# Mutating a nanobody against a SAM-dependent methyltransferase

The surface this nanobody covers on its target, a SAM-dependent methyltransferase, is mostly loops bordered by stretches of helix and strand. It mixes aromatic rings, prolines and glycines with charged side chains. All structures and outcomes here come from computed predictions scored at the interface, not from measurements.

Target sequence: MAREYTARFPDWSTDLPLEKALLTAFAELVQTGGGRGGGTGPAADGGSGRGGGTGPVADAGSGRGGATAPVADVGSGPGGLTARLHALGLPVFGVDVSPRMVALAREAYPDLRFHVGSMTSLDLPPASLSGLTALYSTIHVPDEALPTVFAEFHRVLLPGAPALLAFQTSSSPEKTDHLHLSERFGHEIDLDYWFRPVNTIAALLEEAGLRVWARVEREPEGEETRGRGYVVARKDG

Starting nanobody: QLQLVESGGGLVQAGGSMRLSCAASRNIFNLVVGWHRQAPGKQRELVAKILLTDTDYADSVKGRFTISRDNTKNTVYLQMNSLKVEDTAVYYCAAESWYGIDDYWGQGTQVTVSS

This is the structural model for those sequences.
Amino acid sequence: MAREYTARFPDWSTDLPLEKALLTAFAELVQTGGGRGGGTGPAADGGSGRGGGTGPVADAGSGRGGATAPVADVGSGPGGLTARLHALGLPVFGVDVSPRMVALAREAYPDLRFHVGSMTSLDLPPASLSGLTALYSTIHVPDEALPTVFAEFHRVLLPGAPALLAFQTSSSPEKTDHLHLSERFGHEIDLDYWFRPVNTIAALLEEAGLRVWARVEREPEGEETRGRGYVVARKDG
Amino acid sequence: QLQLVESGGGLVQAGGSMRLSCAASRNIFNLVVGWHRQAPGKQRELVAKILLTDTDYADSVKGRFTISRDNTKNTVYLQMNSLKVEDTAVYYCAAESWYGIDDYWGQGTQVTVSS
């Protein structure tokens, strides 16, 4: 056991300290339940369910939490970031619209689950997830569909549960940039990207009932042509 | 930054074989990695690419070239068999930036096939 999974993580664009810290913080928010009950009613005495010191988080105190409710990685692609979330201890599964990506992810990460699905209509019950990530996946969603996507995120999350979004940002704080790629690696493709200001995403999440807890923007690094935006939001509890 | 270094090029007679290596400075397990080539006076063209177990080849090399990888070494290989003079080119290793629009490129290695 002890197999802390030290398996290699994909580190090409996620090797930066900020993104690692944000994934770790997200995992802690899920694992503590966000709005969990009085198990850690904070007294430094705690911990024991008795009056001494701080009540510890005995596996989230509430006895529920991330141990039983799964986390969805929405737009999981070939599964690398899903595997990283799993290595942080989350009961995560991936969802991607591409059957080919799902098949590849299943082959690469046979201990994890991946499903074909659309973020505009997740095949999940309401209030069934302890957390949700959308890492570099909402950039392919046009403006007219984005409110539907965030309404689905709200529907499937448990009260108090966090969502973490990561995306490349627009070049202007006031508008969305649209990029259409017709070729990559010498092959014809047909792929659209919408790069949005962080505050645009944050506002749409708020409109969907996902209260923004934190927003972060960083400058481009190295050969990156765009900055990065991150939003952590929670479903009202 | 991800760095890619090609090796294994050189001179070979037509009909011969050669293996190119692309060593990556970081884990490339979940990235699309490909070999491209540029003959004198021509545009760069994709030769082969690999994502996990999925491979794809240009028609001109199918059946002769095989792309593979060794994840314990962060290395991708191009095995080239039945080489022809028209395979003469500089061969470049490249990796897609999976969550961006930019790609990473090596410096290239010359392959020369003599008749």
């Amino acid at each position: 056991m002890a197999r802390e999974y030290t398996a290699r993580f994909p580190d090409w664009s996620t090797d930066l300290p900020l993104e690692k810290a944000l994934l770790t913080a997200f995992a802690e928010l899920v694992q503590t339940g966000g709005g969990r009950g009085g198990g850690t009613g904070p007294a430094a005495d705690g911990g024991s369910g008795r009056g001494g010191g701080t009540g510890p988080v005995a596996d989230a105190g509430s006895g529920r939490g991330g141990a039983t409710a799964p986390v969805a990685d929405v737009g999981s692609g070939p599964g690398g970031l899903t595997a990283r979330l799993h290595a942080l201890g989350l009961p995560v599964f991936g969802v991607d619209v591409s059957p080919r990506m799902v098949a590849l992810a299943r082959e690469a990460y046979p201990d994890l689950r991946f499903h074909v699905g659309s973020m505009t209509s997740l095949d999940l019950p309401p209030a069934s997830l302890s957390g949700l990530t959308a890492l570099y996946s909402t950039i392919h969603v046009p403006d007219e569909a984005l409110p539907t996507v965030f309404a689905e995120f709200h529907r499937v999350l448990l009260p108090g549960a966090p969502a973490l979004l990561a995306f490349q940002t627009s070049s202007s704080p006031e508008k969305t940039d649209h990029l259409h790629l017709s070729e990559r690696f010498g092959h014809e493709i047909d792929l659209d990207y919408w790069f949005r200001p962080v505050n645009t995403i944050a506002a749409l999440l708020e409109e969907a009932g996902l209260r923004v807890w934190a927003r972060v923007e960083r400058e481009p690094e190295g050969e990156e042509t765009r900055g990065r935006g991150y939003v952590v939001a929670r479903k009202d509890g | 930054q991800l760095q890619l270094v090609e090796s294994g090029g050189g001179l070979v007679q037509a009909g011969g074989s050669m293996r190119l290596s692309c060593a990556a400075s970081r884990n490339i397990f979940n990235l699309v990695v490909g070999w491209h080539r540029q003959a004198p006076g021509k545009q760069r063209e994709l030769v082969a690419k690999i994502l996990l177990t999925d491979t794809d080849y240009a028609d001109s090399v199918k059946g002769r070239f095989t792309i593979s990888r060794d994840n314990t070494k962060n290395t991708v290989y191009l095995q080239m068999n039945s080489l022809k003079v028209e395979d003469t080119a500089v061969y470049y290793c490249a990796a897609e930036s999976w969550y961006g629009i930019d790609d990473y490129w090596g410096q290239g290695t010359q392959v020369t096939v003599s008749s």

Numbering runs sequentially along each chain rather than by an antibody scheme. Every mutation is in the binder, whose recognition loops are CDR1, CDR2 and CDR3.

## K49I

Problem: What does K49I, in CDR2, do to the starting design?

Solution: The modelled interface deteriorates sharply, so the starting design stays. Binder Lys49 lies against target His187, whereas the isoleucine variant cannot be placed reliably. A shorter, branched side chain may lack the necessary reach.

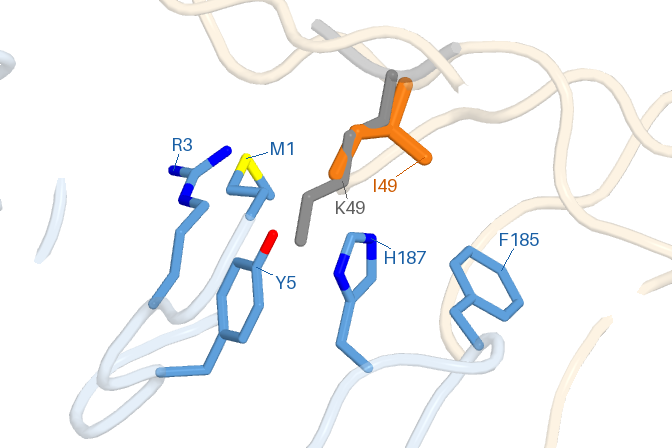
K49I with target Tyr5, Phe185 and His187; close-ups show the old side chain gray, the new one orange and target residues blue. Only one of the repeated predictions is pictured each time, with dashes for its possible hydrogen bonds; only those that persist from model to model count as bonds in the text.

## T53S

Problem: Does removing a methyl group from CDR2 with T53S matter?

Solution: The modelled interface improves, making this the best design so far. Serine keeps threonine's hydrogen bond to target Glu107 without the packing, suggesting that the hydroxyl is the useful part. Elsewhere, binder Asp102 gains contact with target Glu224, and binder Asn30 loses a hydrogen bond to the backbone of target Gly80.

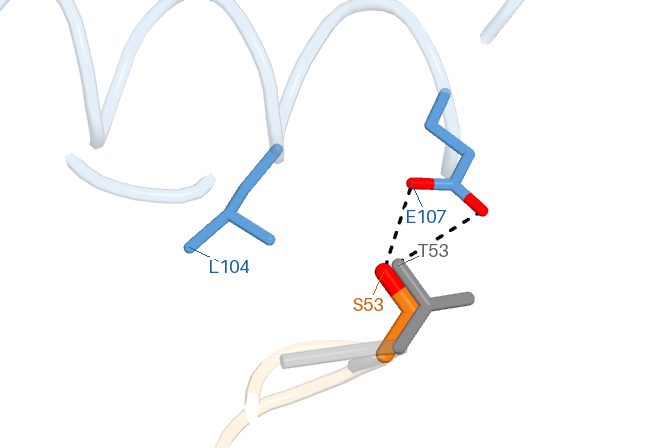
T53S with target Leu104 and Glu107.

## D56N

Problem: What follows when D56N neutralizes a CDR2 charge?

Solution: The score is about level, and the mutation is not kept. Binder Asp56 only grazes target His187, while asparagine hydrogen-bonds to it. A new hydrogen bond may gain little when it replaces bonds to water.

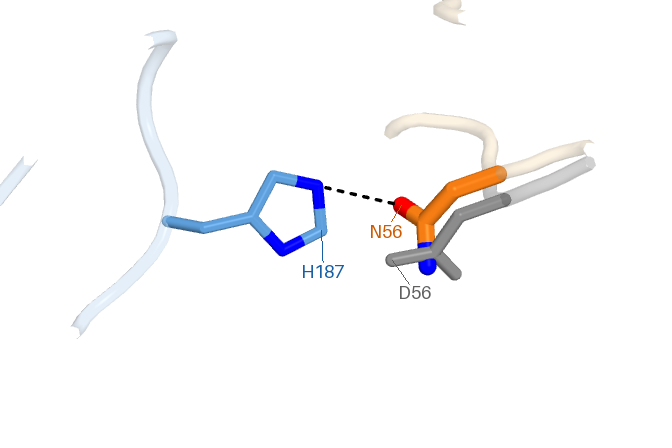
D56N with target His187.

## N30Y

Problem: How does N30Y, which adds a ring to CDR1, fare?

Solution: It is far inferior by the score and is dropped. Binder Asn30 rests on target Pro10 and hydrogen-bonds to target Tyr109. With tyrosine, no dependable pose emerges, perhaps because the ring cannot fit where the small amide sits.

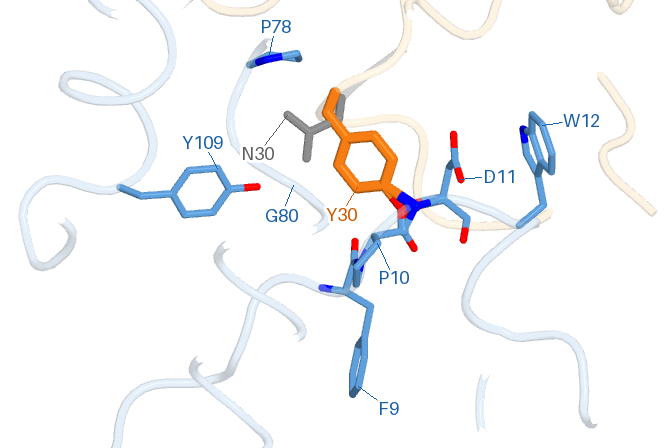
N30Y with target Pro10, Trp12, Pro78 and Tyr109.

## L52D

Problem: What happens when L52D puts an acid into CDR2?

Solution: The modelled interface deteriorates greatly, so leucine stays. Binder Leu52 nestles among target Pro78, Leu104 and Ala108. The variant's placement is uncertain, but burying a charge in this nonpolar patch would probably be costly.

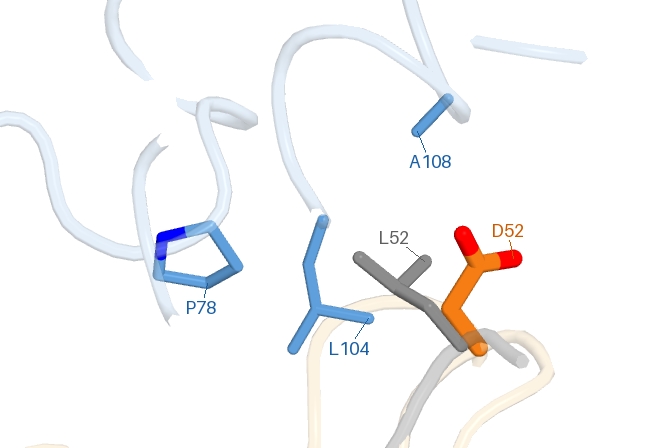
L52D, overlaid on the earlier design's pose, with target Pro78, Leu104 and Ala108.

## D102S

Problem: In CDR3, D102S trades a carboxylate for a hydroxyl. With what result?

Solution: The variant is far inferior by the score and is discarded. Binder Asp102 touches target Glu224, hydrogen-bonds to the side chain and backbone of target Thr225, and forms a salt bridge with target Arg228. Serine yields no trustworthy pose, plausibly because it is too short and uncharged to sustain this network.

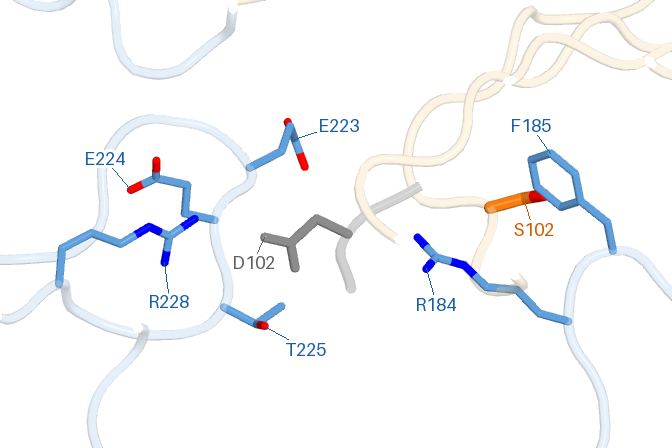
D102S, overlaid on the earlier design's pose, with target Glu224, Thr225 and Arg228.

## D102F

Problem: What about a large nonpolar group at that position, with D102F?

Solution: Again the modelled interface deteriorates severely, and aspartate remains. The pose is unresolved, but phenylalanine cannot supply the polar bonds to target Thr225 and Arg228. Together with serine's result, this suggests a need for the carboxylate.

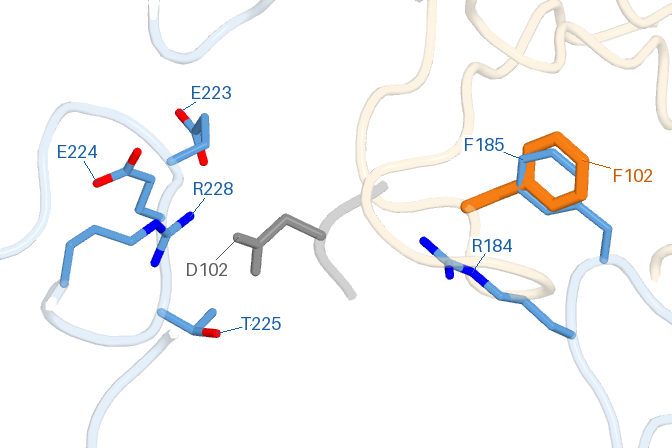
D102F, overlaid on the earlier design's pose, with target Glu224, Thr225 and Arg228.

## R26M

Problem: R26M removes a positive charge from CDR1. How does the score respond?

Solution: It hardly moves, so arginine stays. Binder Arg26 brushes target Asp11, whereas methionine lies against target Pro10 and Trp12. Binder Asn27 gains contacts with target Tyr5, Thr6 and Phe9, while binder Gln1 leaves target Gly222. The added contacts bring no clear advantage.

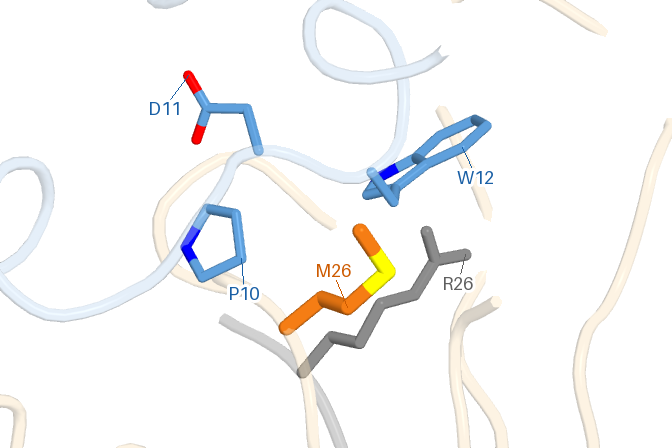
R26M with target Pro10, Asp11 and Trp12.

## E96Y

Problem: What comes of exchanging a CDR3 acid for an aromatic ring with E96Y?

Solution: The variant is superior by the score, so E96Y joins T53S in the best design so far. Like glutamate, tyrosine contacts target Arg184 and Phe185, though it gives up the salt bridge to that arginine. Its broad ring may suit their flat groups better. Binder Tyr99 also gains contacts with target Ser76 and Pro78, and binder Ile101 with target Gln168, while binder Leu51 leaves target Leu104.

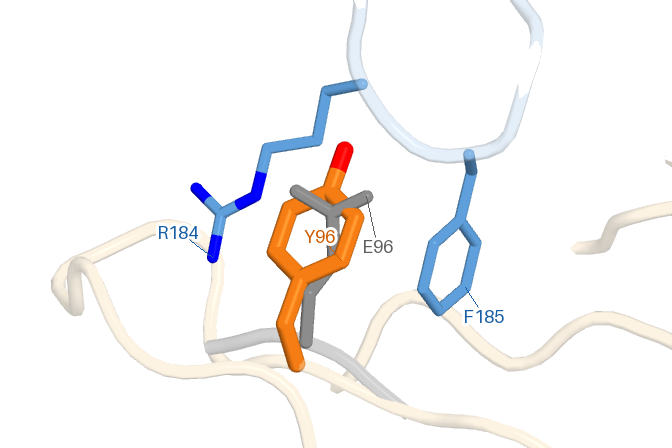
E96Y with target Arg184 and Phe185.

## Y99G

Problem: What if Y99G removes an entire CDR3 side chain?

Solution: The score is essentially unchanged, and tyrosine is retained. Binder Tyr99 contacts target Pro10, Pro78, Leu81 and Tyr136 and hydrogen-bonds to the target backbone at Ser76 and Gly80. Glycine preserves only a bond from its own backbone to target Gln168. Binder Asp102 regains its salt bridge with target Arg228, but the contacts do not fully explain this tolerance.

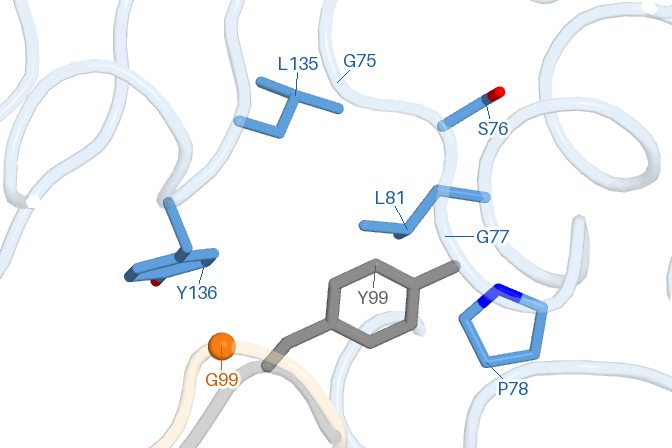
Y99G with target Ser76, Pro78, Leu81 and Tyr136.

## D54E

Problem: Does lengthening a CDR2 acid with D54E make a difference?

Solution: The modelled interface holds steady, and the mutation is not adopted. Either acid forms a salt bridge with target Arg100 and touches target Leu104, so the extra length appears tolerable.

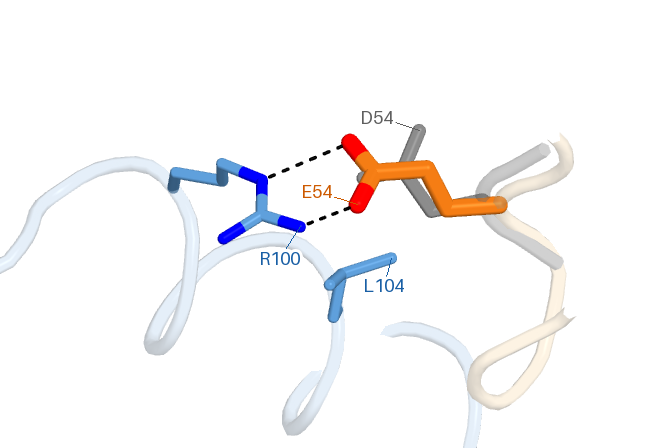
D54E with target Arg100 and Leu104.

## A95I

Problem: How does A95I, which enlarges a residue at the base of CDR3, turn out?

Solution: It is far inferior by the score, so alanine stays. Binder Ala95 scarcely reaches target Phe185, and isoleucine finds no consistent partner. The pose shifts, separating binder Ala94 from target Phe185 and binder Phe29 from target Arg8. The branched side chain may disturb how the loop sits.

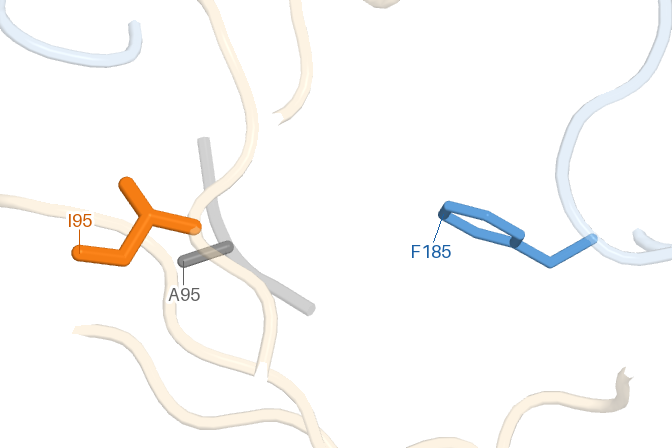
A95I with target Phe185.

## G34W

Problem: What is the effect of G34W, a large addition at the end of CDR1?

Solution: The modelled interface deteriorates, and glycine is kept. Tryptophan presses against target Phe185, which glycine only skims. Despite other new contacts, binder Asn30 loses its packing with target Pro10, as does binder Asp102 with target Thr225, so the bulk may unsettle the wider fit.

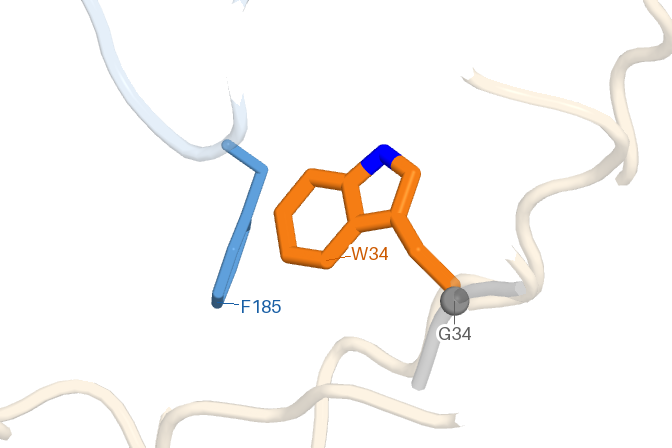
G34W with target Phe185.

## Y104F

Problem: Y104F removes a hydroxyl from CDR3. What changes?

Solution: The variant scores about the same and is set aside. Binder Tyr104 lies against target Trp12, while phenylalanine meets target Glu223 instead. Neither arrangement appears preferred.

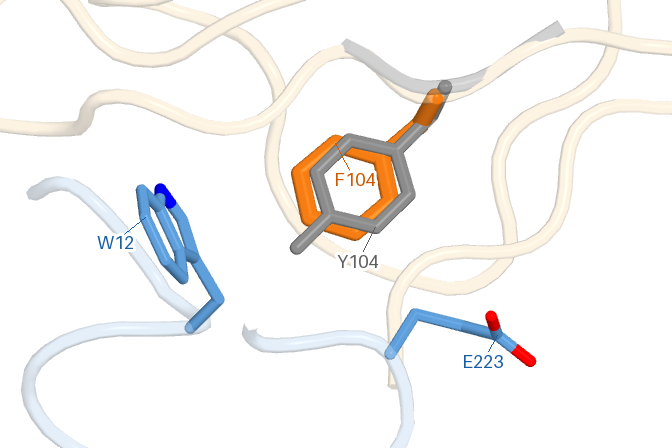
Y104F with target Trp12 and Glu223.

## D54I

Problem: How does D54I, which makes a CDR2 acid nonpolar, compare with the best design so far?

Solution: It is inferior by the score and is not kept. Isoleucine still touches target Leu104 but loses the salt bridge to target Arg100, and binder Leu52 loses target Pro78. Since glutamate is tolerated here, the missing charge is the likely cause.

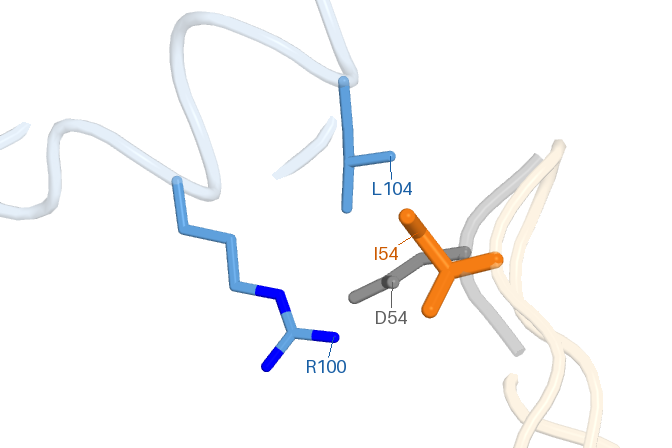
D54I with target Arg100 and Leu104.

## W98L

Problem: What results from shrinking a CDR3 side chain with W98L?

Solution: The score is comparable, and tryptophan stays. Leucine covers target Pro78 and Met101 as tryptophan does, suggesting that a smaller hydrophobic group suffices.

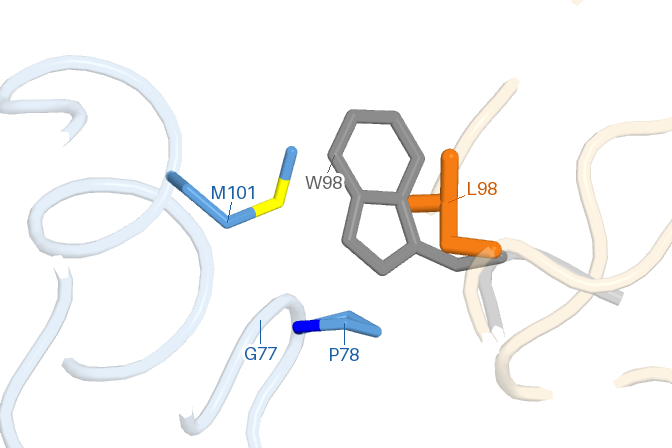
W98L with target Gly77, Pro78 and Met101.

## N30Y revisited

Problem: How does N30Y fare now that the binder carries E96Y?

Solution: The modelled interface again deteriorates sharply, so asparagine remains. Tyrosine contacts target Asp11 and Trp12, hydrogen-bonding to the latter's backbone, but abandons target Pro10, Pro78 and Tyr109. Binder Asn27, Phe29 and Leu31 also lose contacts, consistent with a bulky ring displacing CDR1.

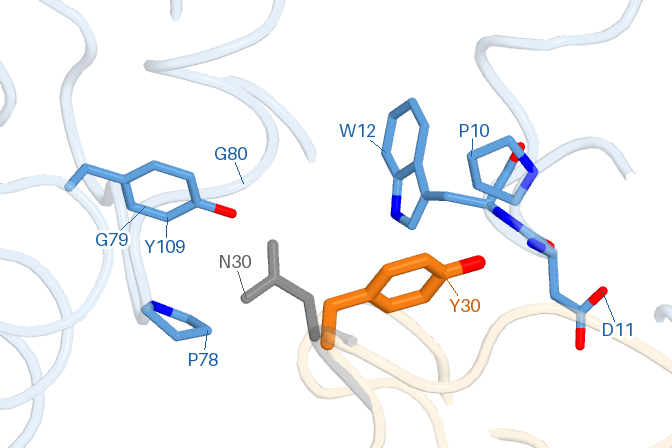
N30Y with target Pro10, Asp11, Trp12, Pro78 and Tyr109.

## The resulting design

The overall best design carries T53S and E96Y. It is far superior to the start by the score, and its interface is predicted with confidence.

Final sequence: QLQLVESGGGLVQAGGSMRLSCAASRNIFNLVVGWHRQAPGKQRELVAKILLSDTDYADSVKGRFTISRDNTKNTVYLQMNSLKVEDTAVYYCAAYSWYGIDDYWGQGTQVTVSS

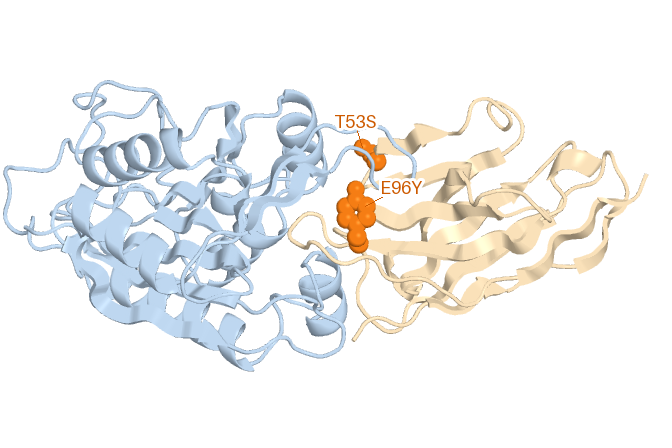
The whole final complex, with the target pale blue, the binder pale orange and the T53S and E96Y side chains as orange spheres.

## What this target wants from a binder

In CDR2, the predictions favor a hydrophobic Leu52 on the target patch of Pro78, Leu104 and Ala108, a small hydroxyl at binder position 53 for target Glu107, and an acid at 54 for target Arg100. In CDR3, they favor tyrosine at 96 against target Arg184 and Phe185, and aspartate at 102 beside target Thr225 and Arg228. In CDR1, they favor the compact Asn30, bonded to target Tyr109.

Binder positions 26, 56, 98, 99 and 104 tolerate the substitutions tried, even where contacts look extensive. For predicted binding, the changes to avoid are bulk at binder positions 30, 34 and 95, isoleucine in place of Lys49, an acid at 52, and loss of the acid at 54 or 102.